Fitting an antibody to a bacterial thioesterase domain

The surface this antibody covers is mostly loop, with a little helix and strand at its margins. It mixes aromatic rings and prolines with side chains of both charges, and belongs to a thioesterase domain-containing protein from Pseudomonadota.

The target sequence: MDIPQGFRPLFRSSPFFDLLGPFYYRENSEGFTVGIRVEEKHTNARGIAHGGLFMALADIALGYNAAFSKDPPLKLVTTTMTTDFAGSAKIGDWLEAAVDIQKTGSRLVFANTYISAGEERVVRASASFLVLS

The starting Fv, with its heavy chain (HC) and light chain (LC): VH: DVQLQESGPSLVKPSQTLSLTCSVTGDTIDYDEWSWIRKFPGNRLEYMGYVGGDGNAKYNPSLKSRISITRDTSKNQYYLDLNSVTTEDTATYYCANLNRDYWGQGTLVTVSA VL: DIVLTQSPATLSVTPGNSVSLSCRASQSVRPFLHWYQQKSHESPRLLIKYSYERDSGIPSRFRGRGRGTRFRLSINSVETEDFGMYFCQQSKSHISTFGGGTKLEIK

Here is the predicted structure of the unmutated complex.
Amino acid sequence: MDIPQGFRPLFRSSPFFDLLGPFYYRENSEGFTVGIRVEEKHTNARGIAHGGLFMALADIALGYNAAFSKDPPLKLVTTTMTTDFAGSAKIGDWLEAAVDIQKTGSRLVFANTYISAGEERVVRASASFLVLS
Amino acid sequence: DVQLQESGPSLVKPSQTLSLTCSVTGDTIDYDEWSWIRKFPGNRLEYMGYVGGDGNAKYNPSLKSRISITRDTSKNQYYLDLNSVTTEDTATYYCANLNRDYWGQGTLVTVSA
Amino acid sequence: DIVLTQSPATLSVTPGNSVSLSCRASQSVRPFLHWYQQKSHESPRLLIKYSYERDSGIPSRFRGRGRGTRFRLSINSVETEDFGMYFCQQSKSHISTFGGGTKLEIK
Repeated sequence: MDIPQGFRPLFRSSPFFDLLGPFYYRENSEGFTVGIRVEEKHTNARGIAHGGLFMALADIALGYNAAFSKDPPLKLVTTTMTTDFAGSAKIGDWLEAAVDIQKTGSRLVFANTYISAGEERVVRASASFLVLS
Repeated sequence: DVQLQESGPSLVKPSQTLSLTCSVTGDTIDYDEWSWIRKFPGNRLEYMGYVGGDGNAKYNPSLKSRISITRDTSKNQYYLDLNSVTTEDTATYYCANLNRDYWGQGTLVTVSA
Repeated sequence: DIVLTQSPATLSVTPGNSVSLSCRASQSVRPFLHWYQQKSHESPRLLIKYSYERDSGIPSRFRGRGRGTRFRLSINSVETEDFGMYFCQQSKSHISTFGGGTKLEIK
């Protein structure tokens, strides 16, 4: 139905994110949580959220938080992402990815996220990023 | 190809309500934040407020209860109403979506007796 | 509310010379500080987003820098097409604000 209080439309867009979107964000003291409502276009043949949606949400959340962990923001490319699908989500569910930046190095950034559907954690993901000079 | 176009009166008398329409083509107003921004004769820009994809609006406190921003998703239009105008409200009014860098061409509204 | 203060109000420059424009925020807006150009009878044009990133099609002579509350826009080797108004804008709060502007004019 409605977007949870405190969320705003994601401040960046791209053709890929527009296709899957709309995505939203909520800023906290150290970074931001990325969210999306599951719609019919996000479903697999069984009518539940496609694993690819979780991977896209994780990539957005991990990547944006990694880039903005520094001032000026880092230019990054994803080198590795691991996604563990421990649960599922259905049409109407609100997905949130809150990010934990484990380390921001001069060459690599390491970050983790748990994606929740409502109050239940359904996906675990982690990523590393190469810092582009 | 996305276009935002302002329409409405170019002349409004003091104490009246200034009403403008932004017509959006090439994208939907069902999402994002859709704003009104004005430029005063001294080249100062003022962000007036927005209506969100959920239909709720937020306003610049300096305009308080004088301002209302609404939308009609069936027409893909959103609107500005500014009540009790004075000559200090003379400005070029823009509709805009700042996240996507969409701007209308602007419409000059003069408030004069 | 977040107040953005731009200086100078007017900057006169001979084409070919370089300039730097200042924007100061009353509180941290990181990373949501952006720069716009507005020429006469035109809508604002986004130049720099998130303090440092040039928008698509913006010449490399435009460069943004800054942190926290202090930001600058540099224009190296000003060209005649660059004259006009420059505004900083913050998008950290729901209600955005603009700086008072810097007019860049030919000396």

Residues are numbered sequentially along each chain, not by an antibody scheme, and those without an HC or LC label belong to the target. Every structure and binding outcome here is computed, and nothing has been measured. Each design is built from, and compared with, the best so far, called the working design.

LC Phe32Ser, in CDR-L1, ranks far worse than the start. The phenylalanine packs against target Phe11, while with serine the model cannot place the antibody reliably. A small polar side chain probably cannot replace that ring-to-ring contact.

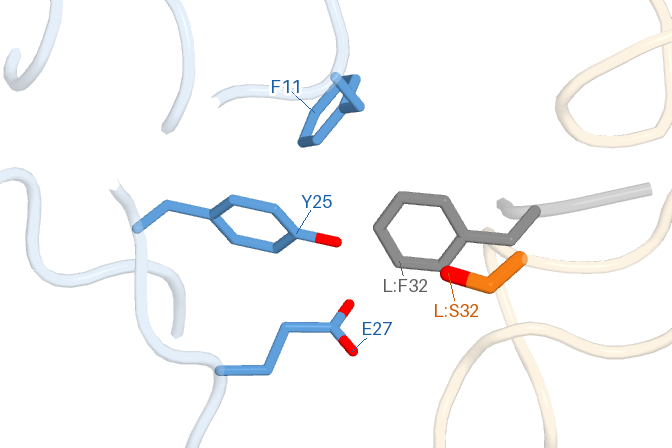
LC Phe32Ser near target Phe11, Tyr25 and Glu27, with the old side chain in gray, the new one in orange and target residues in blue. Dashes in these pictures mark polar contacts in a single prediction; the description keeps to bonds found in a majority of the models.

With LC His94Asp, in CDR-L3, predicted affinity holds about steady. Histidine rests against target Arg8, and aspartate forms a salt bridge with it. The cost of taking water away from the charges may cancel the gain, and histidine stays.

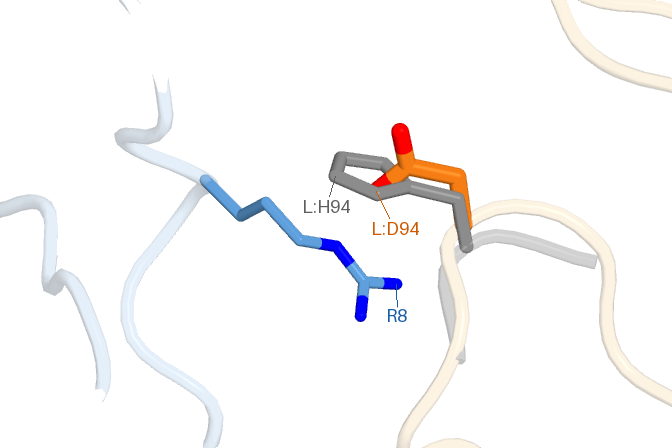
LC His94Asp beside target Arg8.

LC Tyr52Ile, in CDR-L2, ranks better and becomes the working design. Both side chains pack against target Pro72 and Pro73, so the contacts alone do not explain the improvement. A compact, branched hydrocarbon may simply fit the proline rings more comfortably.

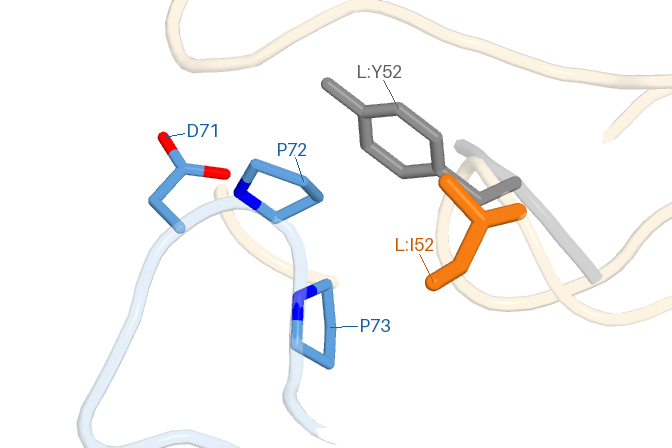
LC Tyr52Ile with target Asp71, Pro72 and Pro73.

Predicted affinity increases with LC Ser91Lys, in CDR-L3, which joins LC Ile52 in the working design. Serine and lysine each only graze target Arg8, and a positive charge is no obvious partner for arginine. The contacts leave this gain unexplained.

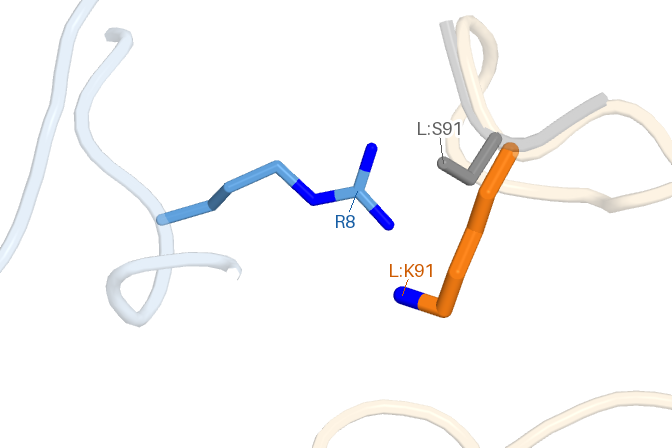
LC Ser91Lys near target Arg8.

HC Asn56Ser, in CDR-H2, leaves the ranking essentially unchanged. Neither residue makes lasting contact with the target, so there is presumably little to gain or lose. Asparagine is kept.

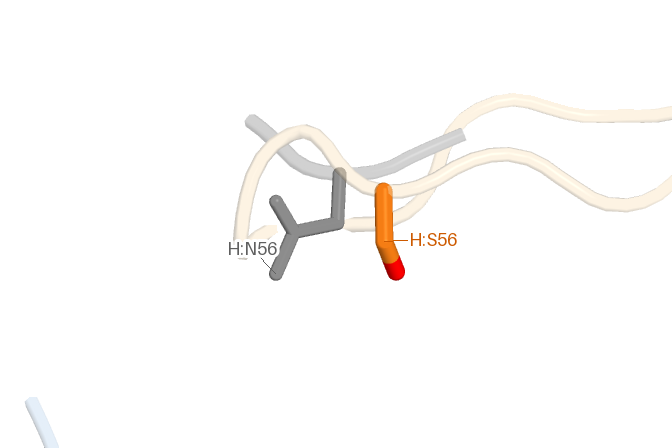
HC Asn56Ser, with no target residue close enough to draw.

LC Arg30Ser, in CDR-L1, is inferior by the score and is dropped. Arginine hydrogen-bonds to the backbone of target Phe68 and lies against Asp71, whereas serine only hydrogen-bonds to Asp71. The neighbors shift too: LC Pro31 trades target Phe32 for Pro73, LC Ile52 loses Pro73, and the LC Gly68 backbone loses its hydrogen bond to Asp71. A long, positive side chain may help seat this whole region.

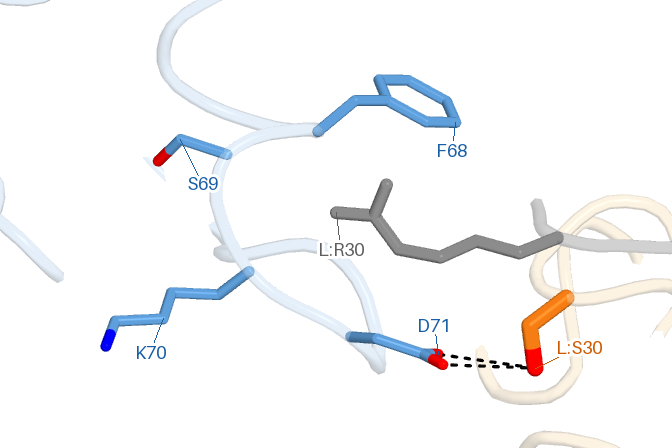
LC Arg30Ser alongside target Phe68, Ser69, Lys70 and Asp71.

Predicted affinity decreases sharply with LC Tyr50Asp, in CDR-L2. Tyrosine packs against target Phe11, Arg12 and Phe68 and hydrogen-bonds to the Phe11 backbone. Aspartate still touches Phe68 and makes a salt bridge to Arg12, but lets go of Phe11. The charge pair appears to be a poor trade for the ring and its hydroxyl, so tyrosine remains.

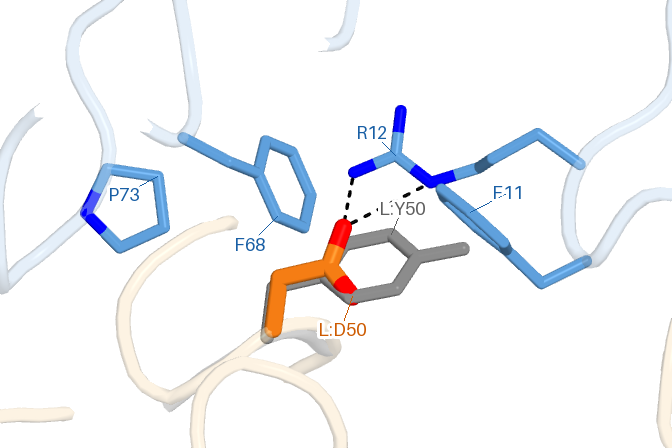
LC Tyr50Asp among target Phe11, Arg12, Phe68 and Pro73.

LC Pro31Phe, in CDR-L1, is much less likely to bind, by the model. Proline nestles against target Phe32 and Phe68, and the substitution leaves no dependable predicted complex. The larger ring may not fit, or the loop may need proline's stiffness.

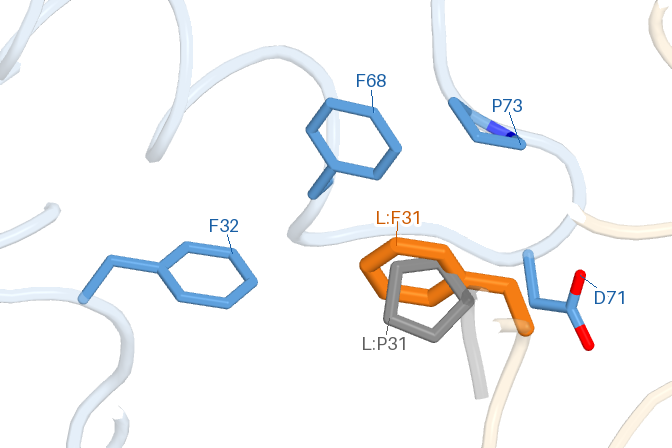
LC Pro31Phe with target Phe32, Phe68, Asp71 and Pro73.

HC Asn99Arg, in CDR-H3, ranks level with the working design. Asparagine only skims target Pro9, Leu10, Phe11 and Ser13, while arginine packs against Pro9, Leu10 and Phe11 and forms a salt bridge with Asp18. HC Tyr31 also picks up packing on target Pro9 and Tyr24 and a hydrogen bond to the Phe23 backbone. Why all this brings no benefit is unclear, though HC Arg100 already pairs with Asp18 at the start. The substitution is not carried forward.

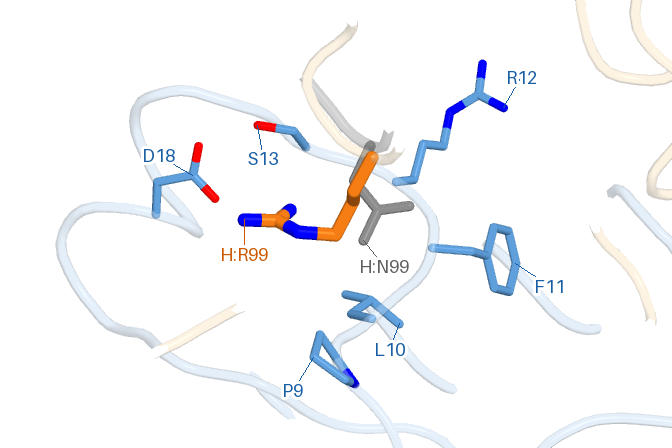
HC Asn99Arg beside the target stretch from Pro9 to Ser13, and Asp18.

HC Tyr31Asp, in CDR-H1, ranks far worse. Both residues touch target Pro22, so the explanation presumably lies in the kind of contact. An aromatic face suits a proline ring, while a small carboxylate covers little of it and prefers water.

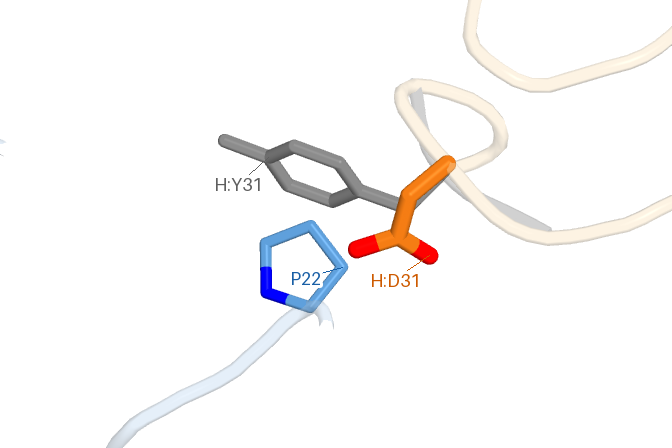
HC Tyr31Asp against target Pro22.

LC His94Gln makes no real difference to predicted affinity. Glutamine only brushes target Arg8, where histidine packs against it. Taken with the aspartate result, this suggests a tolerant position, and histidine again stays.

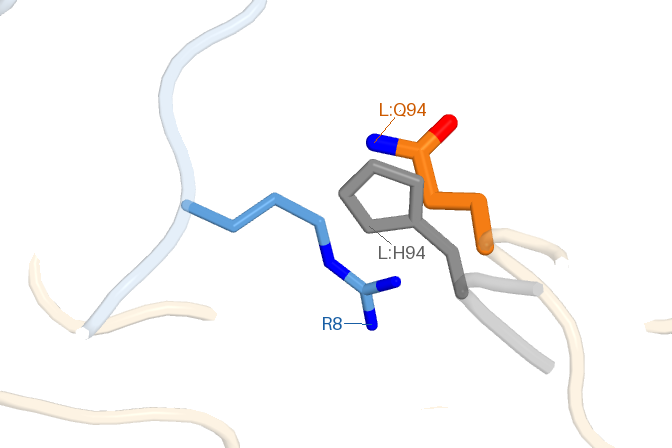
LC His94Gln next to target Arg8.

LC Arg30Lys is about as likely to bind as the working design, by the model. Lysine keeps the packing against target Asp71 but lacks the hydrogen bond to the Phe68 backbone. That bond therefore looks dispensable, and what serine lacks is more likely length, positive charge or both. Arginine is retained.

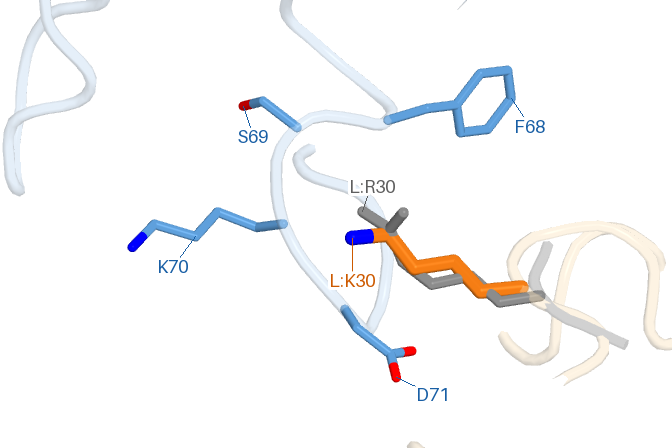
LC Arg30Lys near target Phe68, Ser69, Lys70 and Asp71.

LC Ser51Trp, in CDR-L2, is greatly inferior by the score. Serine sits just within reach of target Pro72 and Pro73. Tryptophan presses against both and against Asp71, while the framework residue LC Arg67 loses its hold on Asp71. The bulky ring probably crowds a region that already fits.

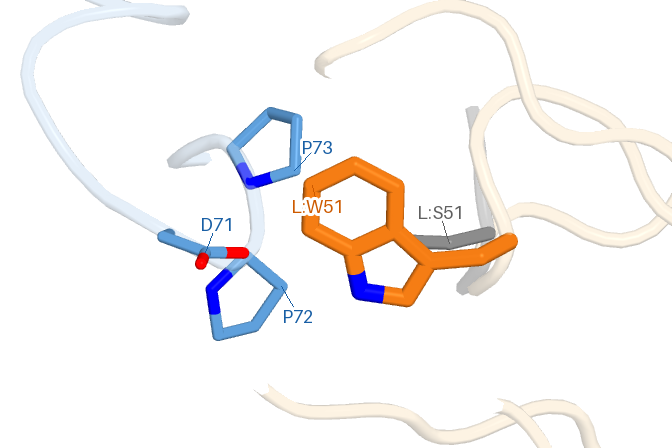
LC Ser51Trp with target Asp71, Pro72 and Pro73.

LC Lys92Gln, in CDR-L3, brings a large decrease in predicted affinity. Lysine's salt bridge to target Glu27 becomes a neutral hydrogen bond. Since glutamine still reaches the same partner, the charge itself seems to matter.

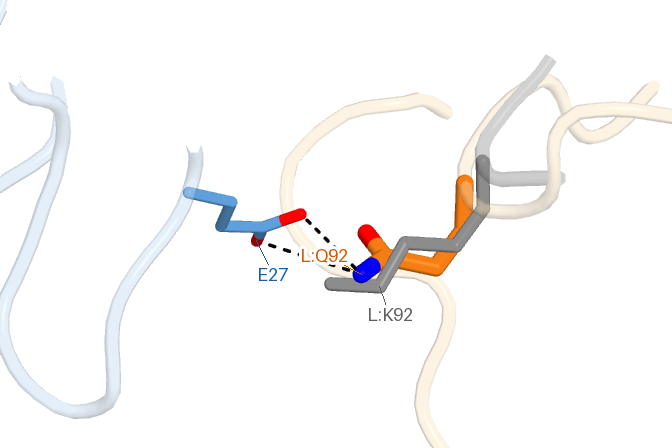
LC Lys92Gln facing target Glu27.

The design with LC Lys91Leu ranks far worse. Lysine makes only glancing contact with target Arg8, yet with leucine the model finds no convincing way for the proteins to meet. The contacts offer no reason. Because serine also supports a complex, the position may dislike a branched, nonpolar side chain.

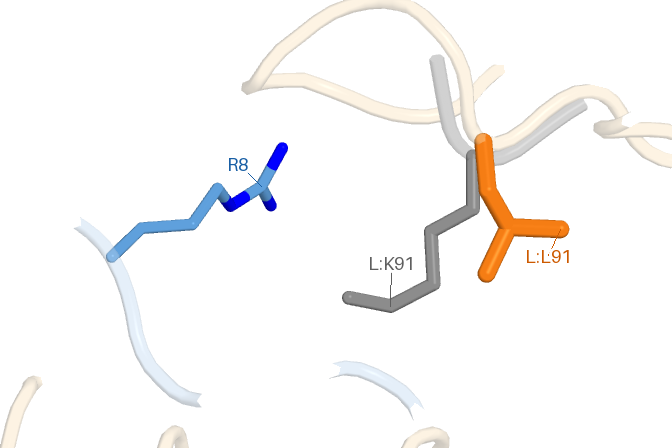
LC Lys91Leu near target Arg8, with the variant laid onto the earlier design's pose.

With LC Tyr50Ala, predicted affinity decreases steeply. A methyl group cannot reproduce tyrosine's packing on target Phe11, Arg12 and Phe68 or its backbone hydrogen bond, and no reliable complex emerges. Aspartate and alanine both fare badly here, which points to the loss of tyrosine as the cause.

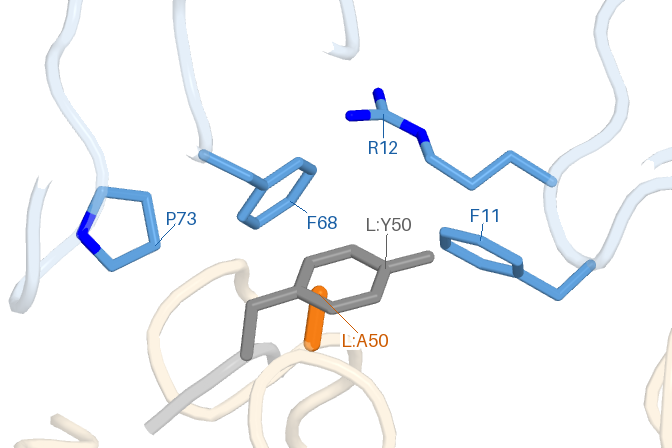
LC Tyr50Ala among target Phe11, Arg12, Phe68 and Pro73.

The best design overall is LC Tyr52Ile/Ser91Lys. It ranks far better than the start, and its interface is predicted with confidence.

Its sequences: VH: DVQLQESGPSLVKPSQTLSLTCSVTGDTIDYDEWSWIRKFPGNRLEYMGYVGGDGNAKYNPSLKSRISITRDTSKNQYYLDLNSVTTEDTATYYCANLNRDYWGQGTLVTVSA VL: DIVLTQSPATLSVTPGNSVSLSCRASQSVRPFLHWYQQKSHESPRLLIKYSIERDSGIPSRFRGRGRGTRFRLSINSVETEDFGMYFCQQKKSHISTFGGGTKLEIK

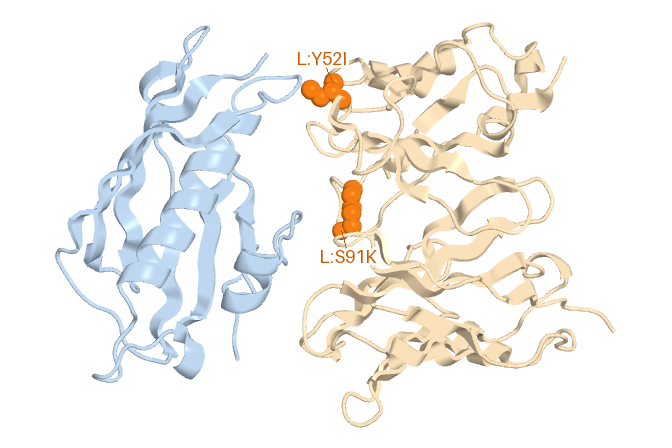
The whole final complex, with the target in pale blue, the binder in pale orange and the side chains that differ from the start as orange spheres.

Against this target, the predictions favor a binder that lays rings against rings. LC Phe32 covers target Phe11, Tyr25 and Phe32 in the final complex, LC Tyr50 spans Phe11, Arg12 and Phe68, LC Pro31 meets target Phe32 and Phe68, and HC Tyr31 rests on Pro22. Beside target Pro72 and Pro73, modest size is preferred, with serine at LC 51 and isoleucine at LC 52.

They also favor lysine at LC 92 opposite target Glu27, arginine or lysine at LC 30 by Asp71, and, for reasons unknown, lysine at LC 91. LC 94, HC 56 and HC 99 tolerate the substitutions tried. The salt bridges from HC Glu33 to target Arg8, HC Arg100 to Asp18 and LC Glu53 to Arg12 remain untested, as does the potentially repulsive placement of LC Lys49 near Arg12.

What the predictions warn against is swapping the aromatics at LC 32, LC 50 or HC 31 for small side chains, adding bulk at LC 31 or LC 51, putting leucine at LC 91, and removing the positive charge at LC 30 or LC 92. On this surface, an extra contact or salt bridge is not enough to promise higher predicted affinity.